# Side-chain replacements in a minibinder against holo-[acyl-carrier-protein] synthase

The target was bacterial holo-[acyl-carrier-protein] synthase.

Target sequence: MIIGIGTDLCNIDRITTILGKKESGRFIKRLFSCEEIEASSAFSMTKAAFFAKRFAAKEAFVKALGTGFRHSISFQDISISNDSLGAPKVNISGKAALLLEEKKPPRHTLSIHLSLSDDHPWALAFVVIEACPE

Starting binder sequence: GKITDEEFDRADDAFDRVENREDLDEEEAEELIEEALEIVERILQGADPEERGSERFNILEFYERYLRRRR

Backbone model:
């Protein structure tokens, strides 16, 4: 059963104005995991789109999780990676993982589905949280 | 006017406190979020039109969007 859906848009050009400037390092470290920052080095020509998609993905996940404990969820609890086939994956830790587990029905497995797209200047993320019977 | 070093540092410090206060209860976290949002909103509202689209302005808009989601 679907327990949450979220979507978000991020303007790539706003990130473009930040990258490579005085405050960019602080901004990036505030919002993105070390793993995401390291992975961005492979996207030198599209780095702004890389970060915009991941910002939108994290916001979409928070929307899909719903209300209640939203103020306890840090972006540091959420990291976006790609599997061996290039498909985007949401990795959840910390308080976000605990809150997600509280919403899980007994004897179910949670799956977080993420789709990313961009059409300049917009990056789009779509998240579905699914609970499947074990 | 322009977003000063002091204003930007104040907003960024407030955002950092929100992100790194993991041992707070829900009420305390909510208060930090509201405080940070007030700082960020005031700076954005007071910024000159020529600041729109600047590096600092765009960073603070991302912080504002983030904080509003968590309120």
């Amino acid at each position: 059963m679907i327990i949450g859906i979220g979507t978000d848009l991020c303007n790539i050009d706003r990130i473009t104005t930040i990258l490579g400037k005085k405050e960019s390092g602080r901004f990036i470290k505030r919002l993105f995991s070390c793993e995401e920052i390291e992975a961005s080095s492979a996207f030198s020509m599209t780095k702004a789109a890389f970060f915009a998609k991941r910002f939108a993905a994290k916001e979409a996940f928070v929307k899909a999780l719903g209300t209640g404990f939203r103020h306890s969820i840090s972006f540091q609890d959420i990291s976006i990676s790609n599997d061996s086939l290039g498909a985007p994956k949401v990795n959840i830790s910390g308080k976000a993982a605990l809150l997600l587990e509280e919403k899980k029905p007994p004897r179910h497995t949670l799956s977080i589905h993420l789709s990313l797209s961009d059409d300049h200047p917009w990056a789009l993320a779509f998240v579905v949280i699914e609970a499947c019977p074990e | 006017g322009k977003i000063t070093d002091e204003e930007f540092d104040r907003a960024d410090d407030a955002f950092d406190r929100v992100e790194n206060r993991e041992d707070l209860d829900e009420e305390e976290a909510e208060e930090l979020i509201e405080e940070a949002l007030e700082i960020v909103e005031r700076i954005l509202q007071g910024a000159d039109p020529e600041e729109r689209g600047s590096e600092r302005f765009n960073i603070l808009e991302f912080y504002e969007r983030y904080l509003r989601r968590r309120r």

All structures, and all judgments of whether binding rose, fell or held, were computed rather than measured.

## Glu19Asp + Glu55Arg + Ile59Leu + Arg65Leu

With Glu19Asp + Glu55Arg + Ile59Leu + Arg65Leu on the binder, predicted binding fell far below that of the parent, here the starting design. The variant could not be placed reliably on the target. In the parent, binder Glu55 hydrogen-bonded to the backbone of target Lys22 and Glu23, and binder Arg65 formed a salt bridge with target Asp8. Reversing one charge and removing the other plausibly disrupted both sites.

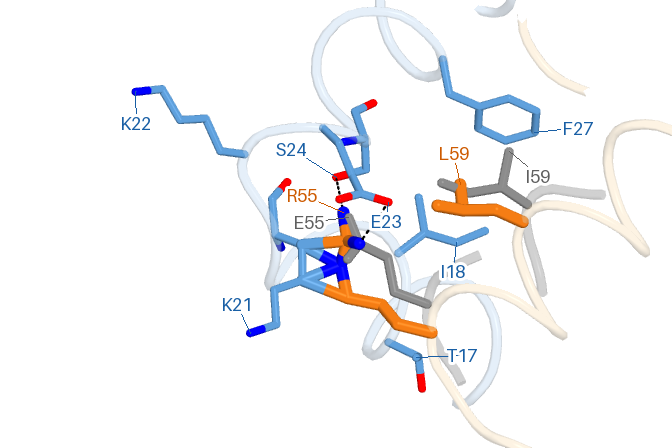
Binder Glu55Arg and Ile59Leu near target Ile18, Glu23 and Phe27, with old side chains gray, new ones orange and target residues blue. Throughout, dashed lines are the polar contacts of just the one model drawn; a bond that most other predictions lack is treated as absent in the text.

## Glu19Asp + Glu61Asp + Tyr63Glu + Arg69Glu

For Glu19Asp + Glu61Asp + Tyr63Glu + Arg69Glu, the computed binding verdict was strongly unfavorable. Binder Asp61 kept the salt bridge to target Arg14, and binder Glu63 gained one to target Arg30. However, binder Asp19 lost the hydrogen bonds to target Ser74 and Phe75. Binder Glu69 paired with target Arg70 but put a negative charge beside target Glu59, the former partner of this position, which may have outweighed the new pairings.

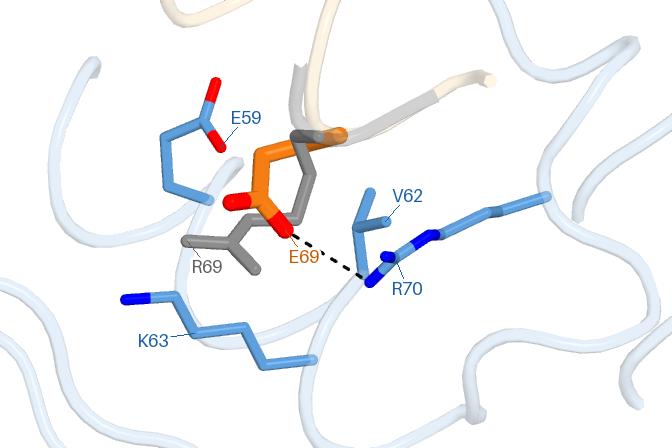
Binder Arg69Glu among target Glu59, Val62, Lys63 and Arg70.

## Glu30Tyr + Ile33Thr + Glu55His + Arg65Tyr

Glu30Tyr + Ile33Thr + Glu55His + Arg65Tyr read as a large loss in predicted affinity, and no dependable complex emerged. The replacements removed the side chains that had bonded to the target's Lys22 and Glu23 backbone and paired with its Asp8. They also shortened binder Ile33, which had rested against target His71.

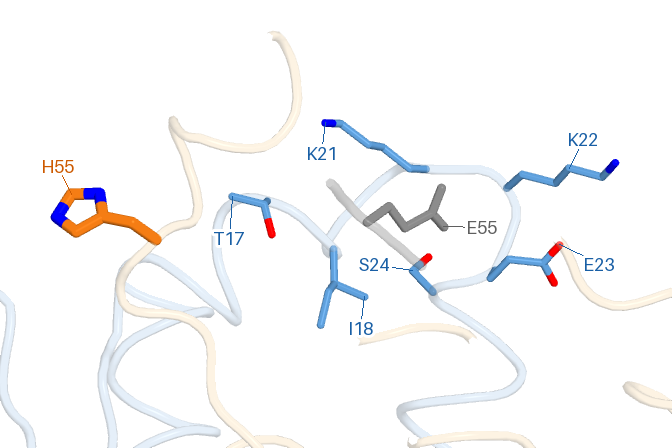
Binder Glu55His, overlaid on the parent's pose, near target Lys21, Lys22 and Glu23.

## Asp9Tyr + Gly53Tyr + Ile59Tyr + Arg69Pro

Asp9Tyr + Gly53Tyr + Ile59Tyr + Arg69Pro took modelled binding sharply down from the parent. The binder shifted, and its bulkier Tyr59 left target Ile18 to reach target Arg26 and Arg30. Binder Tyr9 and Pro69 gave up the salt bridges to target Arg26 and Glu59, respectively. Proline, which lacks a backbone amide hydrogen, may also have disturbed the binder's fourth helix.

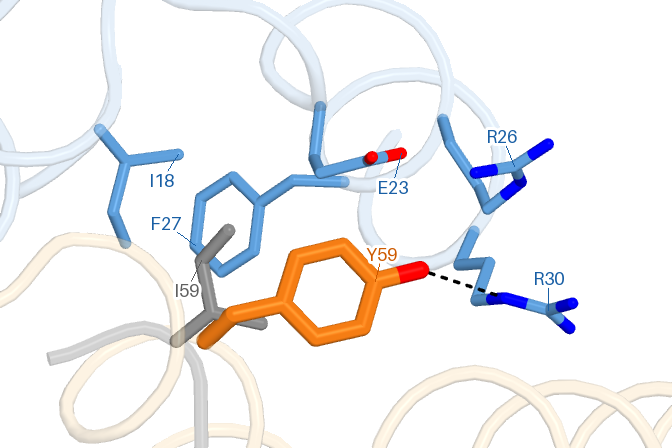
Binder Ile59Tyr with target Ile18, Glu23, Arg26, Phe27 and Arg30.

## Phe15Leu + Glu19Asp + Glu26Asp + Ser54Ile

The predicted verdict on Phe15Leu + Glu19Asp + Glu26Asp + Ser54Ile was highly unfavorable, and the binding mode was uncertain. In the parent, binder Phe15 lay against target Arg30 and Leu31, binder Glu19 against target Ser74, and binder Glu26 against target His71. Shortening these side chains together may have left them unable to reach their partners.

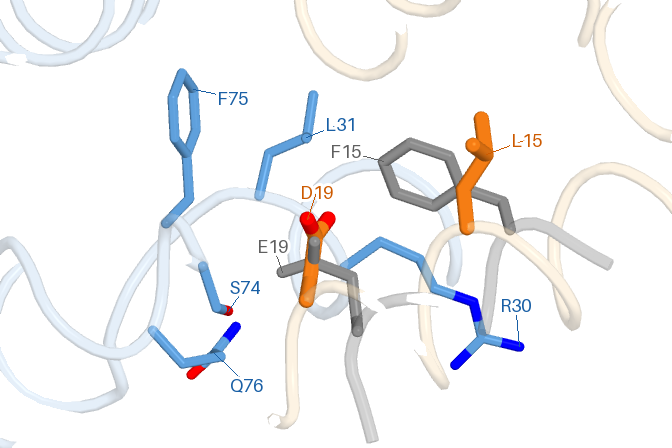
Binder Glu19Asp and Phe15Leu, overlaid on the parent's pose, near target Arg30, Leu31, Ser74 and Phe75.

## Glu19Asp + Ile33Leu + Arg56Asp + Tyr63Arg

Glu19Asp + Ile33Leu + Arg56Asp + Tyr63Arg was expected to cost much of the affinity. Without a trustworthy structure, charge repulsion was only a possible cause. Binder Arg56 had paired with target Glu23, which an aspartate would repel, and binder Arg63 introduced a positive charge where tyrosine had grazed target Arg30.

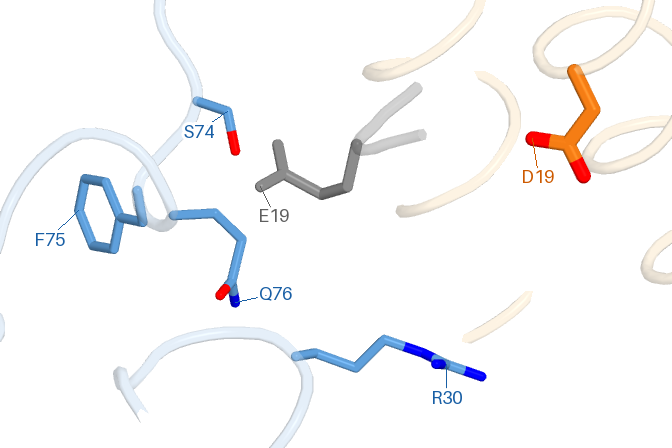
Binder Glu19Asp, overlaid on the parent's pose, beside target Arg30, Ser74 and Phe75.

## Asp9His + Glu55Tyr + Ile59Arg + Phe62Glu

With Asp9His + Glu55Tyr + Ile59Arg + Phe62Glu, computed binding dropped steeply against the parent, and no clear placement was found. Binder Ile59 and Phe62 had together covered a hydrophobic patch that included target Ile15, Ile18, Phe27 and Phe55. Burying charged groups there would strip them of water, a likely contributor to the loss.

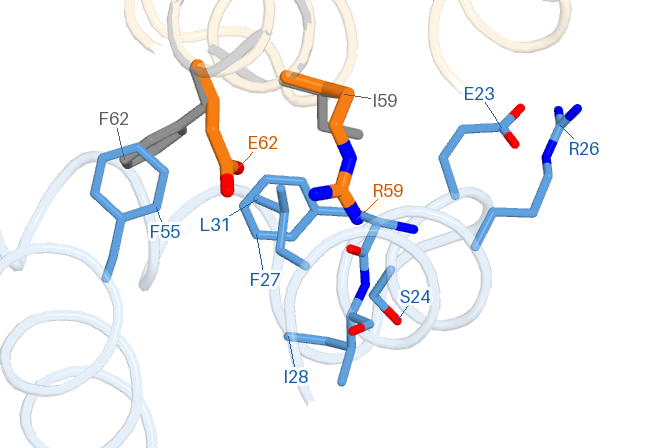
Binder Phe62Glu and Ile59Arg, overlaid on the parent's pose, near target Phe27, Leu31 and Phe55.

## Phe8Asn + Glu19Asp + Tyr66Phe

For Phe8Asn + Glu19Asp + Tyr66Phe, the modelled binding verdict was unfavorable. Binder Phe66 still lay against target Phe75 but lacked the hydroxyl that had bonded to its backbone. Binder Asp19 also lost its bond to that backbone, while keeping the one to target Ser74. The small, polar binder Asn8 gave up the packing on target Glu23 and Arg26, and the salt bridge from binder Asp9 disappeared. New contacts from binder Phe15 and Tyr63 apparently did not compensate.

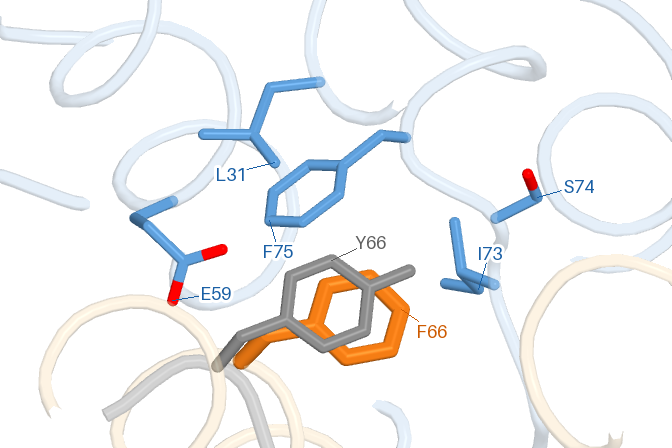
Binder Tyr66Phe beside target Leu31, Ser74 and Phe75.

## Asp16Trp + Glu22Trp + Tyr63Lys

The prediction for Asp16Trp + Glu22Trp + Tyr63Lys pointed to a large loss in affinity, with the complex left unresolved. Binder Asp16 had formed a salt bridge with target Arg30. Removing that acid while adding binder Lys63 near the same arginine may have upset the local charge balance, although the bulky tryptophans could also have contributed.

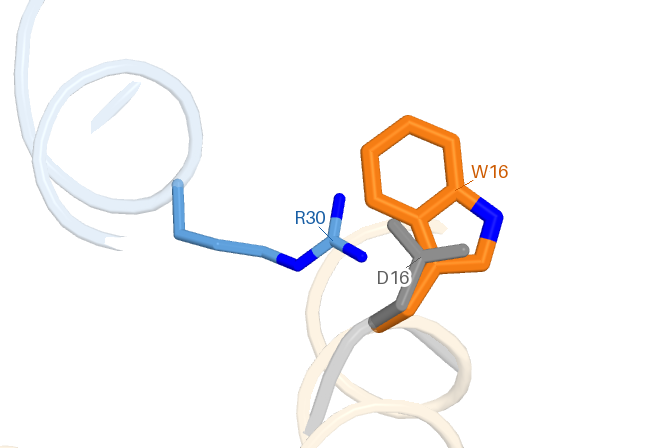
Binder Asp16Trp, overlaid on the parent's pose, beside target Arg30.

## Phe8Leu + Asp16Ser + Glu22Leu + Asn58Leu

Phe8Leu + Asp16Ser + Glu22Leu + Asn58Leu left predicted binding far below the parent's and gave no reliable geometry. Binder Leu58 had no polar group to reproduce the asparagine's hydrogen bond to target Thr17, and binder Ser16 had no charge to pair with target Arg30. Their effects could not be separated from those of the other replacements.

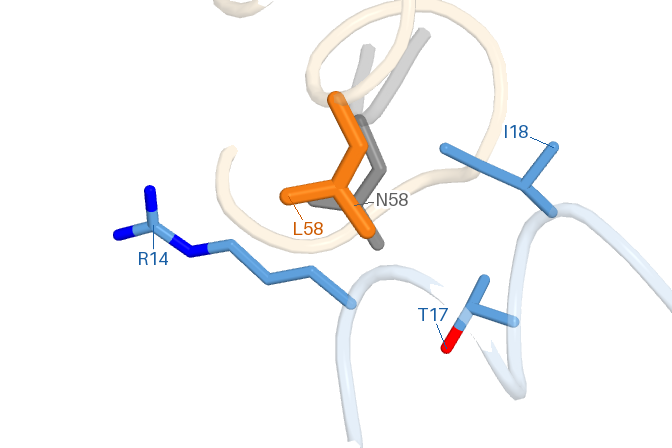
Binder Asn58Leu with target Arg14, Thr17 and Ile18.

## Glu19Asp + Asn58Gln + Arg70Phe

The computed verdict on Glu19Asp + Asn58Gln + Arg70Phe was neutral, and the parent was retained. Binder Phe70 lost the salt bridge to target Glu59 but settled against target Val62, Ser72 and Ile73, so new packing may have offset lost polar bonds. Binder Gln58 hydrogen-bonded to target Arg14 in place of Thr17, and binder Asp19 still bonded to target Ser74. Glu19Asp was thus tolerated here and probably did not explain the earlier losses alone.

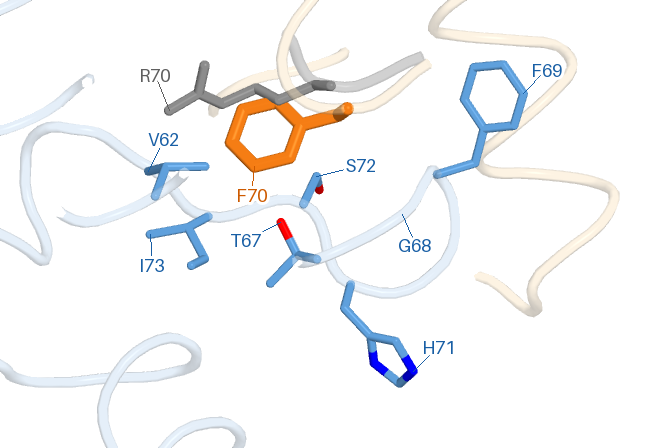
Binder Arg70Phe among target Val62, Phe69, Ser72 and Ile73.

## Phe8Ile + Phe62Asn + Arg70Gln

Phe8Ile + Phe62Asn + Arg70Gln read as a severe loss in expected affinity, and its position on the target was indeterminate. Binder Asn62 was probably too small and polar to cover target Ile15, Ile18, Phe27 and Phe55 as phenylalanine had. Binder Gln70 also lacked the charge that had paired with target Glu59.

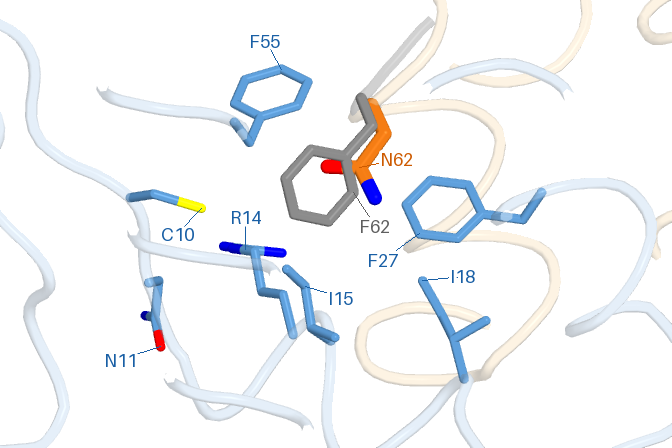
Binder Phe62Asn, overlaid on the parent's pose, among target Ile15, Ile18, Phe27 and Phe55.

## Glu19Phe + Ile33Met + Tyr66Phe + Arg69Glu

With Glu19Phe + Ile33Met + Tyr66Phe + Arg69Glu, modelled binding was far down relative to the parent. Binder Glu69 sat close to target Asp8 and Glu59, replacing a salt bridge with likely repulsion. Binder Phe19 and Phe66 still touched target Ser74 and Phe75, respectively, but neither ring could supply the former hydrogen bonds.

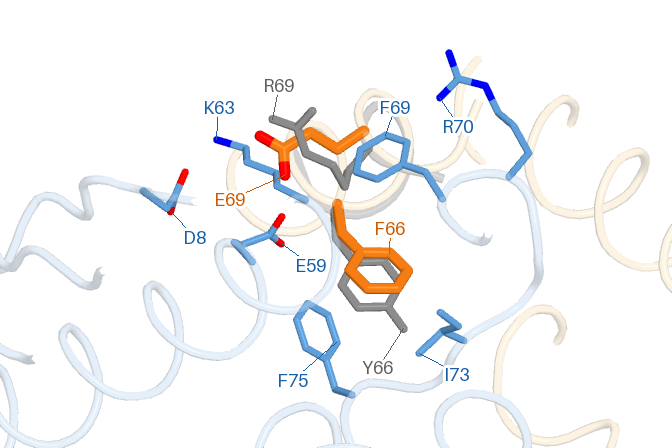
Binder Arg69Glu and Tyr66Phe near target Asp8, Glu59, Lys63 and Phe75.

## Asp16Tyr + Ala29Val + Glu61Met + Arg69Asn

For Asp16Tyr + Ala29Val + Glu61Met + Arg69Asn, the predicted binding verdict was favorable, and this variant became the parent. Binder Arg69 had paired with target Glu59 while lying close to the like charge of target Lys63. Neutral Asn69 instead hydrogen-bonded to the side chain and backbone of target Glu59 and to target Arg70, which plausibly suited this site of mixed charge.

Binder Tyr16 stayed against target Arg30 and binder Met61 brushed target Arg14, both without the earlier salt bridges. Binder Val29 remained marginal to target His71. No single replacement could be credited, but the lost salt bridges were dispensable in this combination.

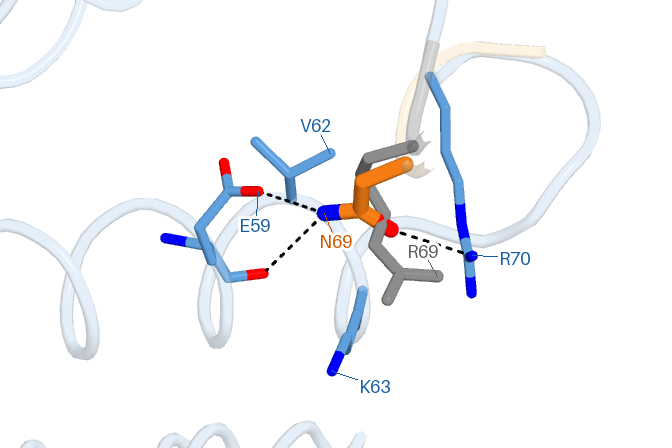
Binder Arg69Asn among target Glu59, Val62, Lys63 and Arg70.

## Glu19Pro + Glu26Gln + Arg70Pro

Glu19Pro + Glu26Gln + Arg70Pro was predicted to lose much of the new parent's affinity. Binder Arg70 had paired with target Glu59, bonded to the target's Ile73 backbone and packed broadly, whereas Pro70 touched only target Lys63. Binder Pro19 lost the hydrogen bonds to target Ser74 and Phe75. Both prolines fell at helical positions and may have strained the backbone.

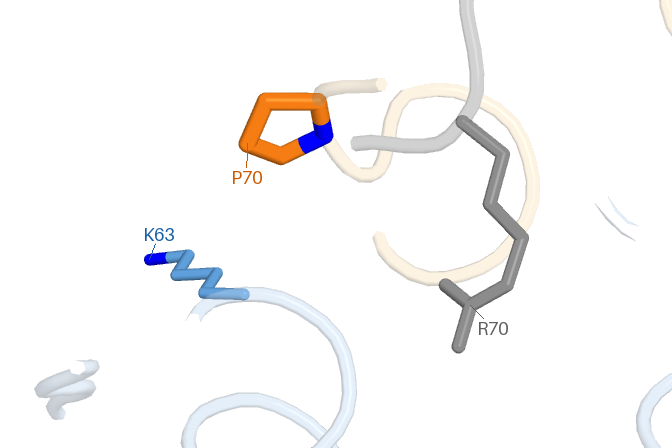
Binder Arg70Pro near target Lys63, with the parent overlaid on the variant's pose.

## Glu19Pro + Asn58Asp + Ile59Met + Arg70Gln

Glu19Pro + Asn58Asp + Ile59Met + Arg70Gln brought computed binding far below the parent's. No credible arrangement was available to explain the result. The variant again placed proline in the binder's first helix and removed the charge facing target Glu59, while also altering side chains that had rested on target Ile18.

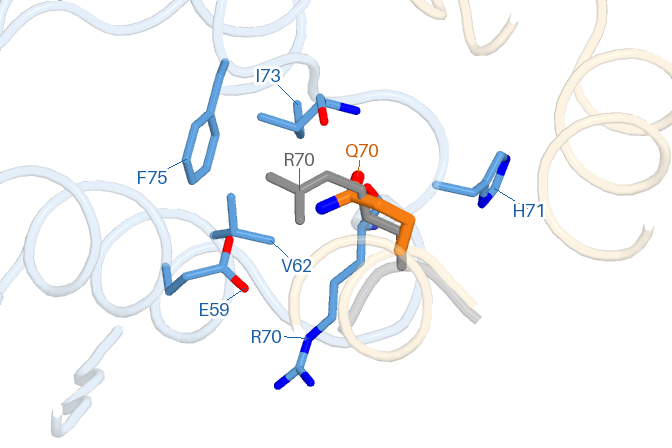
Binder Arg70Gln, overlaid on the parent's pose, near target Glu59, His71, Ile73 and Phe75.

## Asp9Leu + Tyr16Phe + Glu55Lys + Tyr63Phe

The modelled verdict on Asp9Leu + Tyr16Phe + Glu55Lys + Tyr63Phe was strongly unfavorable. Binder Lys55 retained contact with target Ile18 but lost the hydrogen bonds to the target's Lys22 and Glu23 backbone, consistent with a need for an acceptor there. Binder Leu9 lost the salt bridge to target Arg26, and binder Phe8 and Asp12 no longer packed against that arginine. Binder Phe16 stayed on target Arg30, while binder Phe63 moved to target Phe27.

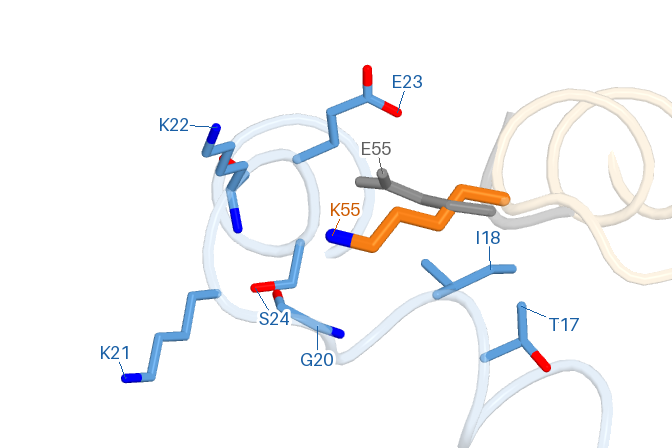
Binder Glu55Lys beside target Ile18, Lys21, Lys22 and Glu23.

## Glu19Ile + Arg21Asn + Phe62Leu

Glu19Ile + Arg21Asn + Phe62Leu read as a gain in predicted affinity and was carried forward as the parent. Binder Ile19 leaned on target Arg30 and bonded to target Ser74 through its own backbone. In the adjoining loop, binder Asn21 kept the bond to the target's Ser72 backbone, lost that to His71 and engaged target Lys95. Binder Leu24 and Glu26 gained hydrogen bonds to target Lys95 and Ser72, respectively.

Binder Leu62 covered less of the hydrophobic patch than phenylalanine but still met target Phe27 and Phe55. A better-seated loop may have driven the gain, although no replacement was tested alone.

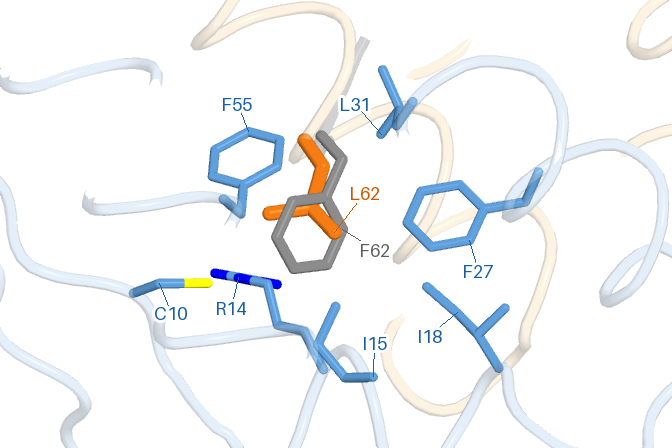
Binder Phe62Leu among target Arg14, Ile18, Phe27 and Phe55.

## Ile19Gln + Asn21Arg + Met61Glu

With Ile19Gln + Asn21Arg + Met61Glu, predicted binding went down against the parent, which was retained. Binder Arg21 kept target Ser72 but lost target Lys95, and the hydrogen bonds from binder Leu24 and Glu26 disappeared, supporting a role for the loop. Binder Gln19 bonded to the backbone of target Arg30 instead of packing against it. Binder Glu61 restored the salt bridge to target Arg14, which was not enough to prevent the decline.

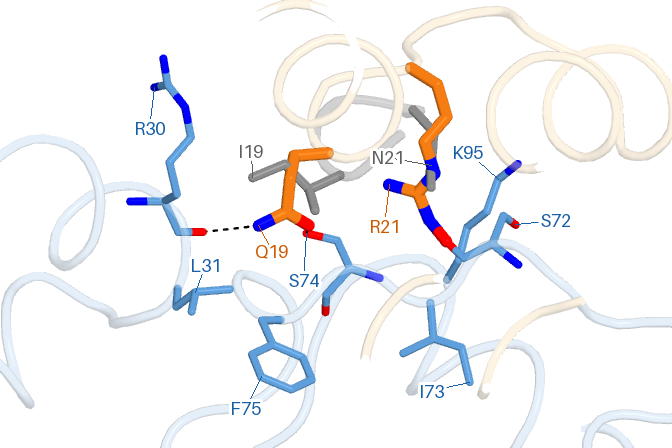
Binder Asn21Arg and Ile19Gln near target Arg30, Ser72, Ser74 and Lys95.

## Final design and target preferences

The best design carried Asp16Tyr + Glu19Ile + Arg21Asn + Ala29Val + Glu61Met + Phe62Leu + Arg69Asn. It was predicted to bind far better than the starting design, with a confidently modelled interface.

Final binder sequence: GKITDEEFDRADDAFYRVINNEDLDEEEVEELIEEALEIVERILQGADPEERGSERFNILMLYERYLRNRR

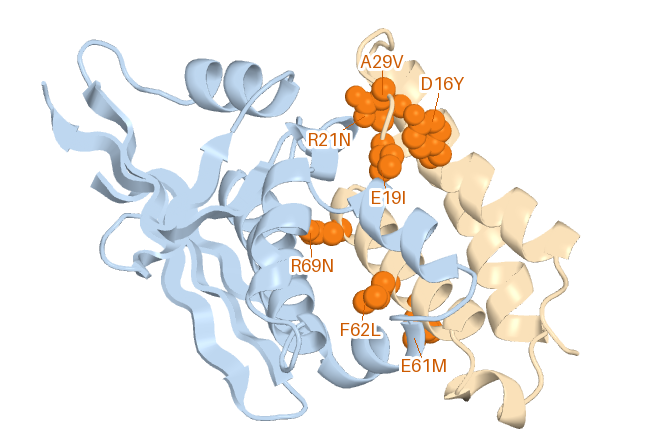
The final complex, with the target pale blue, the binder pale orange and side chains that differ from the start as orange spheres.

Because replacements were always grouped, preferences at single positions remained inferences. On the binder's fourth helix, the predictions favored hydrophobic Ile59 and Leu62 or Phe62 over the target's Ile18, Phe27 and Phe55. Polar anchors flanked them: binder Glu55 on the target's Lys22 and Glu23 backbone, binder Arg65 on target Asp8, and binder Tyr66 on the target's Phe75 backbone. Neutral binder Asn69 suited the site between target Glu59 and Lys63, and binder position 70 accommodated arginine or phenylalanine.

On the first helix, the predictions favored meeting target Arg26 and Arg30 with the binder's acidic Asp9 and Asp12 and with packing from its Phe15, Tyr16 and Ile19. In the following loop, they favored the short, polar binder Asn21 beside target Ser72 and Lys95.

The predictions disfavored variants with a polar or charged residue at binder position 62, an acid at 69, proline in the contacting helices, or any tested replacement of binder Phe8, Asp9, Glu55, Ile59, Arg65 or Tyr66.